The surface this antibody Fv covers is made largely of cysteine-rich loops, bordered by short stretches of helix and strand. It belongs to a 4Fe-4S ferredoxin-type domain-containing protein from the Terrabacteria group. All structures and binding effects here are model predictions, and experiments might show something different.

The target sequence is: MSHNGLLINYGWCSGCHSCELACRNAHGIPLEQWGIKLTQVGPFKLSEEQTEWDYVPVPTSLCDLCADRVAEGRKPACVHNCLTQCIEYGPLDELMQSMAAKGKKVTVYLP

The starting heavy and light chains are: VH: EVQLVESGGGVVQPGGSLRLSCVASGFTIGGHYINWVRQAPGKGLEWVAFVYGGGGNQYYAESVRGRFTISRDDSKNTVFLQMDSLRPEDTAIYYCAKYNIDDDDDGTRAVFDHWGQGTLVTVSS VL: QSALTQPASVSGSPGQSITISCTGTSSDLGKRNRLSWYRQHPGEAPKAIIFDDSKRPSGISNRFSGSKFGNTASLTISGLQAEDEADYYCAALQPKARSLFGGGTKVTVL

A model of the two together, with the target as the first chain:
Amino acid sequence: MSHNGLLINYGWCSGCHSCELACRNAHGIPLEQWGIKLTQVGPFKLSEEQTEWDYVPVPTSLCDLCADRVAEGRKPACVHNCLTQCIEYGPLDELMQSMAAKGKKVTVYLP
Amino acid sequence: EVQLVESGGGVVQPGGSLRLSCVASGFTIGGHYINWVRQAPGKGLEWVAFVYGGGGNQYYAESVRGRFTISRDDSKNTVFLQMDSLRPEDTAIYYCAKYNIDDDDDGTRAVFDHWGQGTLVTVSS
Amino acid sequence: QSALTQPASVSGSPGQSITISCTGTSSDLGKRNRLSWYRQHPGEAPKAIIFDDSKRPSGISNRFSGSKFGNTASLTISGLQAEDEADYYCAALQPKARSLFGGGTKVTVL
Repeated sequence: MSHNGLLINYGWCSGCHSCELACRNAHGIPLEQWGIKLTQVGPFKLSEEQTEWDYVPVPTSLCDLCADRVAEGRKPACVHNCLTQCIEYGPLDELMQSMAAKGKKVTVYLP
Repeated sequence: EVQLVESGGGVVQPGGSLRLSCVASGFTIGGHYINWVRQAPGKGLEWVAFVYGGGGNQYYAESVRGRFTISRDDSKNTVFLQMDSLRPEDTAIYYCAKYNIDDDDDGTRAVFDHWGQGTLVTVSS
Repeated sequence: QSALTQPASVSGSPGQSITISCTGTSSDLGKRNRLSWYRQHPGEAPKAIIFDDSKRPSGISNRFSGSKFGNTASLTISGLQAEDEADYYCAALQPKARSLFGGGTKVTVL
């Protein structure tokens, strides 16, 4: 496949911000900028018994899918440093299969 | 040497409150998942709650949600568990445990690598 | 909150191999649920013996091995010794970095 991206299964994200720091350190990104930025959805109630509260890593235009690390046979920095392994890297067709298997709260980013 | 020391356990009546402390030494609690795991007498381990970072990344087991509050004081390298509206089923040894995420060569690890010796909480009339 | 399923007890003679199972639903113990094992001697805190399904922490004997297939994880203790007599718990990583423990298995060395 000629087109790679990131799968983000944000239902698993713990909100630790490690992906932001790892990306910044790998690319020398200034403190006012982000290659990937953790956003927050909620908290807010959907019902008496259900609260929406998710953290969603969102790549920015600075994301190059860690081209240098990948060329050396390593995972993108944000993938490597995610405890819950909620970020995956690969060709689109493989990410679509992974997305289907996860079933919910998952997005795919194409730079 | 990494150590975690719990305190604050005791005997309380149902509906009462206790505050547990977990003092860490040999590492800083920032950048780590610090957990409470409990064990009722003669029973198995049950995860209770954790806190990570300074920004409110904290989660609770459904059995304690709304009654327990985990917090941290980075200046004292200490994690707290405020337990309100206590019930007899909350009777247990409460362990403080460190979740390891620090190995860059292998990526993050999903393991409780250090545990305190626990503090006993008894809820009875 | 339900626990992962483990046998209540397993026994073996010194020198034998034993295996402890840990089973969950596909959501509680699947490919993404990184699995760890803990040993607890009476009166002591638990100690990690396996992480990431099959890896051993430093200082843990290679007599302990772990595996995961489908929705079942297994801990195998080879060359059983008296010191292996303890309670053993599996734990599976859950969404949001929460943890779910098994009910525990008492290992008796005959």

Numbering runs sequentially along each chain rather than following an antibody scheme. Binder residues are marked heavy or light, and all others belong to the target. At the start, heavy CDR-H1 and CDR-H2 meet the loop spanning S14 to C16, CDR-H3 lies along H80 to L83, and the light chain reaches W12, D54 and L83 to Q85. Each design is compared with the reference, meaning the best design so far.

## Heavy Y59S

Is heavy Y59S, in CDR-H2, tolerated without loss of predicted affinity? Yes, and it even improves greatly, so this design becomes the reference. The tyrosine only grazes S14 and Y55, and the serine makes no lasting contact. Elsewhere, light R32 gains a hydrogen bond to the Q85 backbone, while light K96 loses one to the C13 backbone. Removing a bulky, little-used ring may let the antibody settle better, though the contacts do not explain so large a gain.

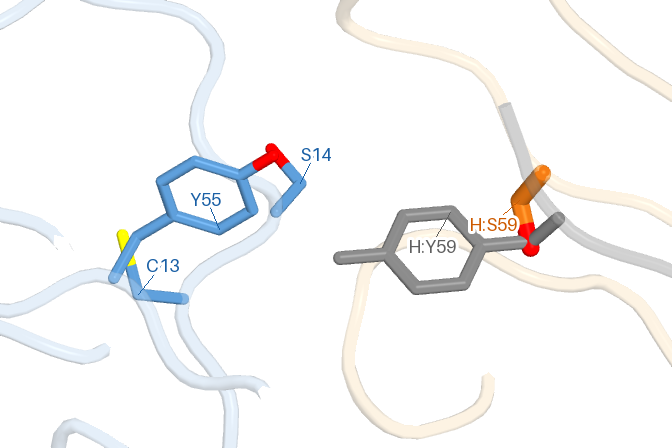
Heavy Y59S is shown with the old side chain in gray, the new one in orange, and target residues C13, S14 and Y55 in blue. Only one of the repeated predictions is pictured each time, with dashes for its possible hydrogen bonds; the discussion ignores those that don't recur across predictions.

## Heavy Y52H

Is it true or false that heavy Y52H, also in CDR-H2, strengthens binding? True, predicted binding improves, and histidine is carried forward. The tyrosine rests against C16 and hydrogen bonds to S18, whereas histidine keeps only the C16 contact. The bond to S18 seems dispensable, and a smaller flat ring may fit this loop more comfortably.

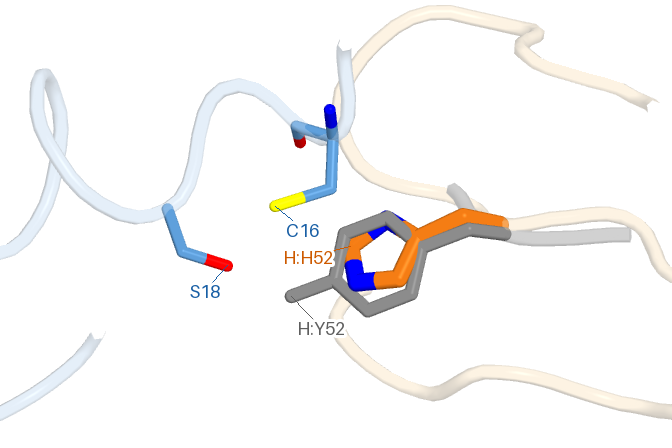
Heavy Y52H is shown with target C16 and S18.

## Heavy G54E

Does heavy G54E hurt or help binding? Neither, in the prediction, so the reference stands. This CDR-H2 glycine skims C16 and H17, and the glutamate finds no steady partner. Nearby, heavy N57 trades its hydrogen bond to the G15 backbone for a hydrogen bond and packing with Y55. The added acid probably points into solvent, where it costs and earns little.

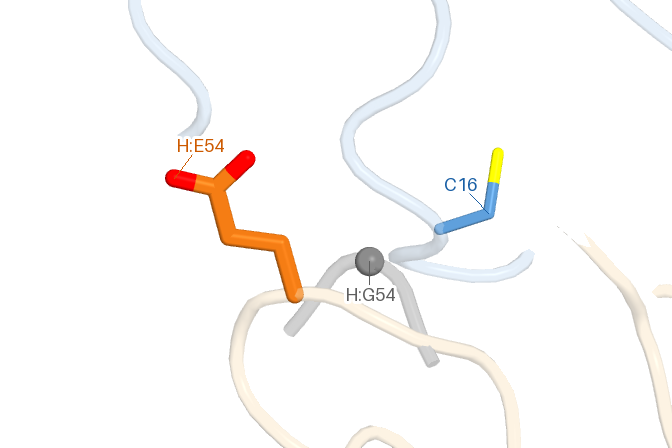
Heavy G54E is shown beside target C16.

## Light L93N

Does light L93N, in CDR-L3, compromise recognition of the target? Yes, predicted recognition suffers severely, and the leucine stays. It nestles against L83 and T84, while the asparagine design cannot be placed on the target with confidence. Asparagine is similar in size but polar, and burying its amide against a hydrophobic patch would likely be costly.

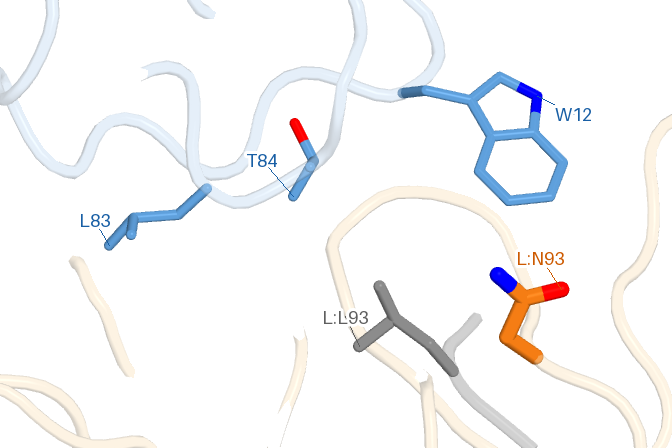
Light L93N is shown with target W12, L83 and T84.

## Light R32G

Do the reference and a design with light R32G, in CDR-L1, bind about equally? They do, as modelled, and the reference is unchanged. The arginine hydrogen bonds to N9 and the T84 backbone and leans on W12, but it also sits near the positive charge of K102. Glycine gives up all of this, while heavy N57 gains a hydrogen bond to Y55. Charge repulsion may offset what the arginine's contacts provide.

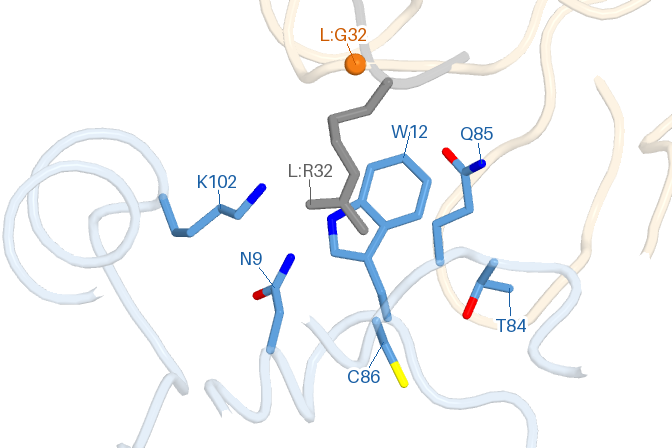
Light R32G is shown among target N9, W12, T84, Q85, C86 and K102.

## Light L93R

Is light L93R tolerated without loss of affinity? No, predicted affinity falls sharply, and the substitution is dropped. In place of the leucine's snug contact with L83 and T84, there is no reliable binding pose. Arginine is long and charged, asparagine short and neutral, so their shared result suggests that this spot needs a compact hydrophobic side chain.

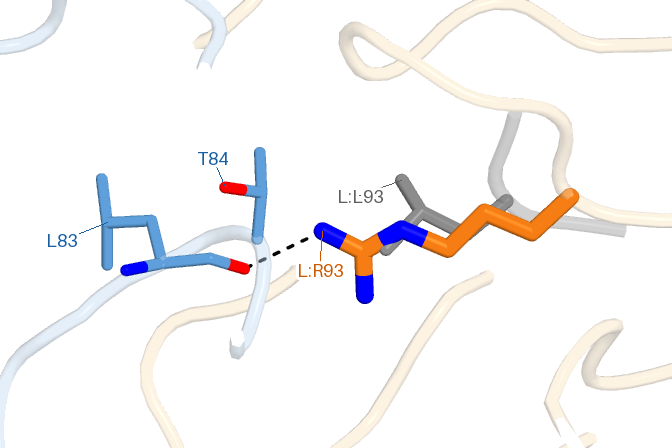
Light L93R is shown with target L83 and T84.

## Heavy Y33S

Is it true that heavy Y33S, in CDR-H1, strengthens binding? No, predicted binding gets weaker, so the tyrosine remains. It hydrogen bonds to S14 and lies across S14, C16 and L83, bridging the two main target loops. Serine keeps a hydroxyl but holds no steady contact, presumably because it is too short.

Heavy H52 picks up packing with S14, and heavy N57 shifts from the G15 backbone to Y55, while light R32 loses its bond to the T84 backbone. These adjustments do not appear to replace the ring.

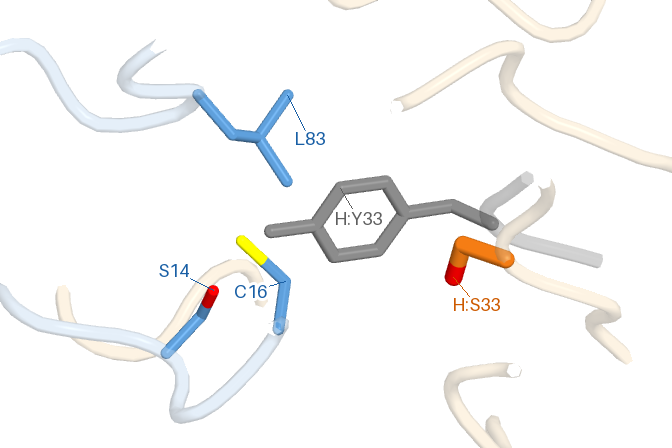
Heavy Y33S is shown with target S14, C16 and L83.

## Heavy N57V

Does heavy N57V, in CDR-H2, hurt or help? It helps predicted binding, and this design becomes the reference. The asparagine sits against G15 and hydrogen bonds to the backbone of S14 and G15. Valine cannot make those side-chain bonds, but it packs against both G15 and Y55.

Farther away, heavy T108 gains a backbone-to-backbone hydrogen bond with H80 and packing with C82, and light K96 recovers its bond to the C13 backbone. A small hydrophobic group plausibly suits the surface formed by a glycine and an aromatic ring, and it pays less than an amide to shed water.

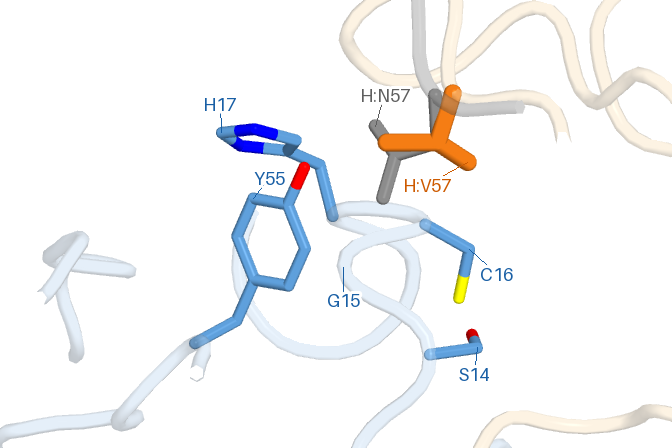
Heavy N57V is shown with target S14, G15, C16, H17 and Y55.

## Heavy Y99N

Does heavy Y99N, in CDR-H3, compromise recognition? No, predicted recognition is essentially unaffected, and the reference keeps its tyrosine. The ring rests on L83, which asparagine only brushes. Because heavy Y33, heavy T108 and light L93 also surround L83, this particular contact may be redundant.

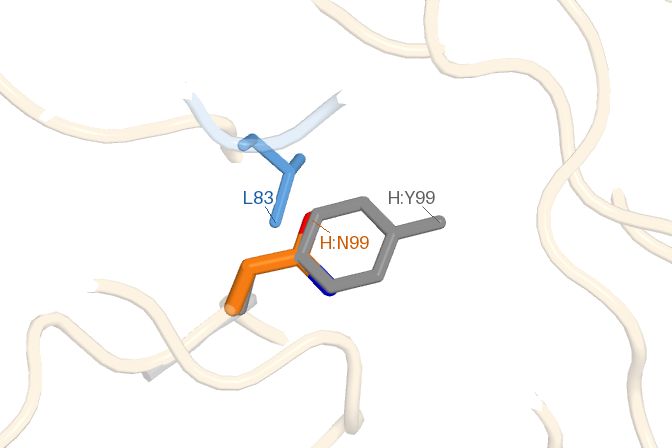
Heavy Y99N is shown beside target L83.

## Heavy Y33T

Does a design with heavy Y33T bind about as well as the reference? No, it is predicted to bind worse and is set aside. Threonine maintains none of the tyrosine's contacts with S14, C16 and L83. Heavy H52 now packs against S14 and hydrogen bonds to its side chain and backbone, but heavy T108 loses its contacts with H80 and C82, and light L93 slips off L83. As with serine, a short side chain seems unable to hold both loops.

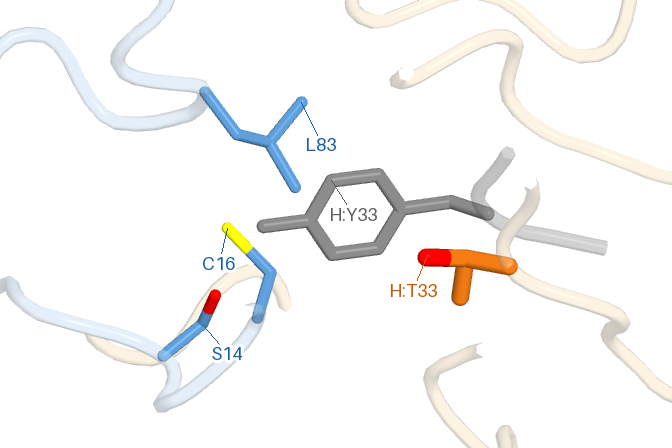
Heavy Y33T is shown with target S14, C16 and L83.

## Heavy G55L

Is heavy G55L, in CDR-H2, tolerated without loss of affinity? No, the predicted loss is large, and glycine is retained. It makes only glancing contact with C16 and H17, yet the leucine design has no dependable pose. Leucine may crowd the target loop, or the antibody's turn may need a backbone shape that glycine adopts easily. The contacts alone cannot say why this position differs from heavy 54.

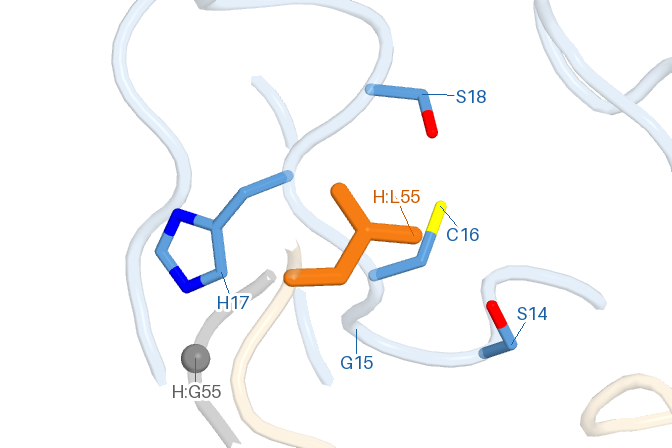
Heavy G55L is laid onto the earlier design's pose, beside target S14 through S18.

## Light R32F

Is it true or false that light R32F strengthens binding? False, predicted binding is essentially unchanged, so the reference stands. Phenylalanine keeps the arginine's packing with W12 and K102 and adds A101. It removes the repulsion with K102 but also the hydrogen bonds to N9 and the T84 backbone. Since glycine fares similarly, this position seems to contribute little overall.

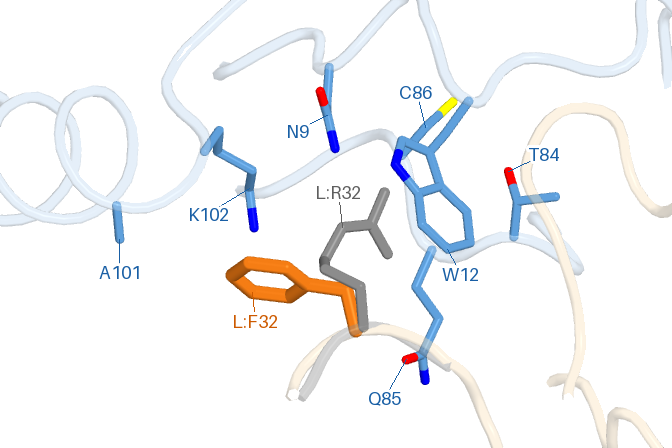
Light R32F is shown among target N9, W12, T84, Q85, C86, A101 and K102.

## Heavy H52M

Does heavy H52M hurt or help? It hurts predicted binding badly, and histidine stays. The histidine ring lies against C16, whereas the methionine design settles into no convincing pose. Tyrosine also supports a bound pose here, which suggests that a flat, rigid ring offers something a flexible hydrophobic chain cannot.

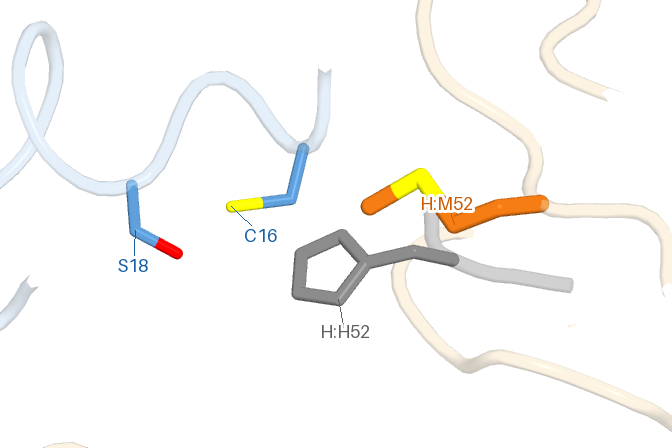
Heavy H52M is shown with target C16 and S18.

## Light P95I

Does light P95I, in CDR-L3, compromise recognition? Yes, severely in the prediction, so proline is kept. It packs against W12, and with isoleucine the binding pose becomes uncertain. Proline fits well against aromatic faces and also restrains the backbone. That restraint may position the adjacent light K96, which bonds to the backbone of G11 through C13 and forms a salt bridge with D54.

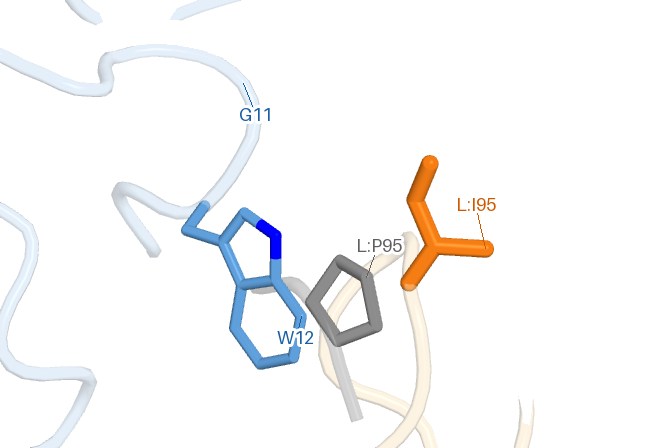
Light P95I is laid onto the earlier design's pose, beside target G11 and W12.

## Heavy Y33D

Does a design with heavy Y33D bind about as well as the reference? No, it is predicted to bind far worse and is not kept. Of the tyrosine's partners S14, C16 and L83, aspartate retains just a faint touch on L83. New hydrogen bonds join heavy H52 to the S14 backbone and light R34 to Q85. However, heavy T108 loses its packing with C82, light L93 its packing with L83, and light R32 its bond to the T84 backbone.

Aspartate is short, like serine and threonine. The extra penalty may come from placing a charge against an uncharged, partly hydrophobic surface.

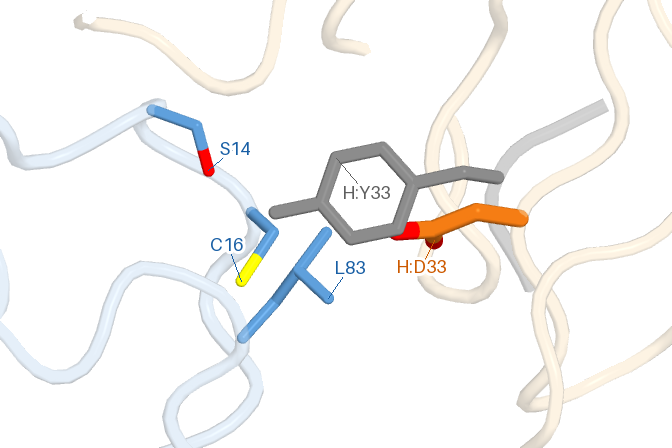
Heavy Y33D is shown with target S14, C16 and L83.

## What this target wants

The best design combines heavy Y59S, Y52H and N57V with the original light chain. It is predicted to bind far better than the start, with a confidently modelled interface.

Its sequence is: VH: EVQLVESGGGVVQPGGSLRLSCVASGFTIGGHYINWVRQAPGKGLEWVAFVHGGGGVQSYAESVRGRFTISRDDSKNTVFLQMDSLRPEDTAIYYCAKYNIDDDDDGTRAVFDHWGQGTLVTVSS VL: QSALTQPASVSGSPGQSITISCTGTSSDLGKRNRLSWYRQHPGEAPKAIIFDDSKRPSGISNRFSGSKFGNTASLTISGLQAEDEADYYCAALQPKARSLFGGGTKVTVL

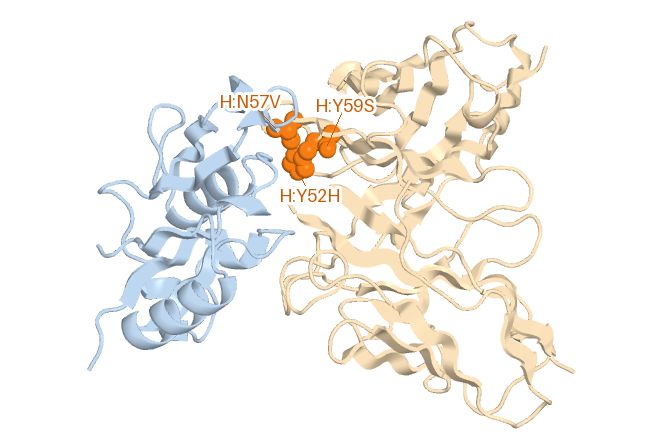
The whole final complex is shown with the target in pale blue, the binder in pale orange, and the side chains that differ from the start as orange spheres.

The predictions favor close-fitting rings and hydrophobic groups against the target's loops. They call for tyrosine at heavy 33 to span S14, C16 and L83, and a ring at heavy 52 against C16, with histidine preferred to tyrosine. They also favor valine at heavy 57 against G15 and Y55, leucine at light 93 against L83 and T84, and proline at light 95 against W12. Small residues do best at heavy 55 and 59, as glycine and serine respectively.

Light K96, light R34 and heavy D104 and T108 supply hydrogen bonds to the target backbone, and light K96 also pairs with D54. None of these is substituted here, so their value is inferred from contacts alone. Heavy 54, heavy 99 and light 32 accept the substitutions tried with little predicted effect.

The predictions argue against short or acidic side chains at heavy 33, polar or charged ones at light 93, methionine at heavy 52, added bulk at heavy 55, and replacing the proline at light 95.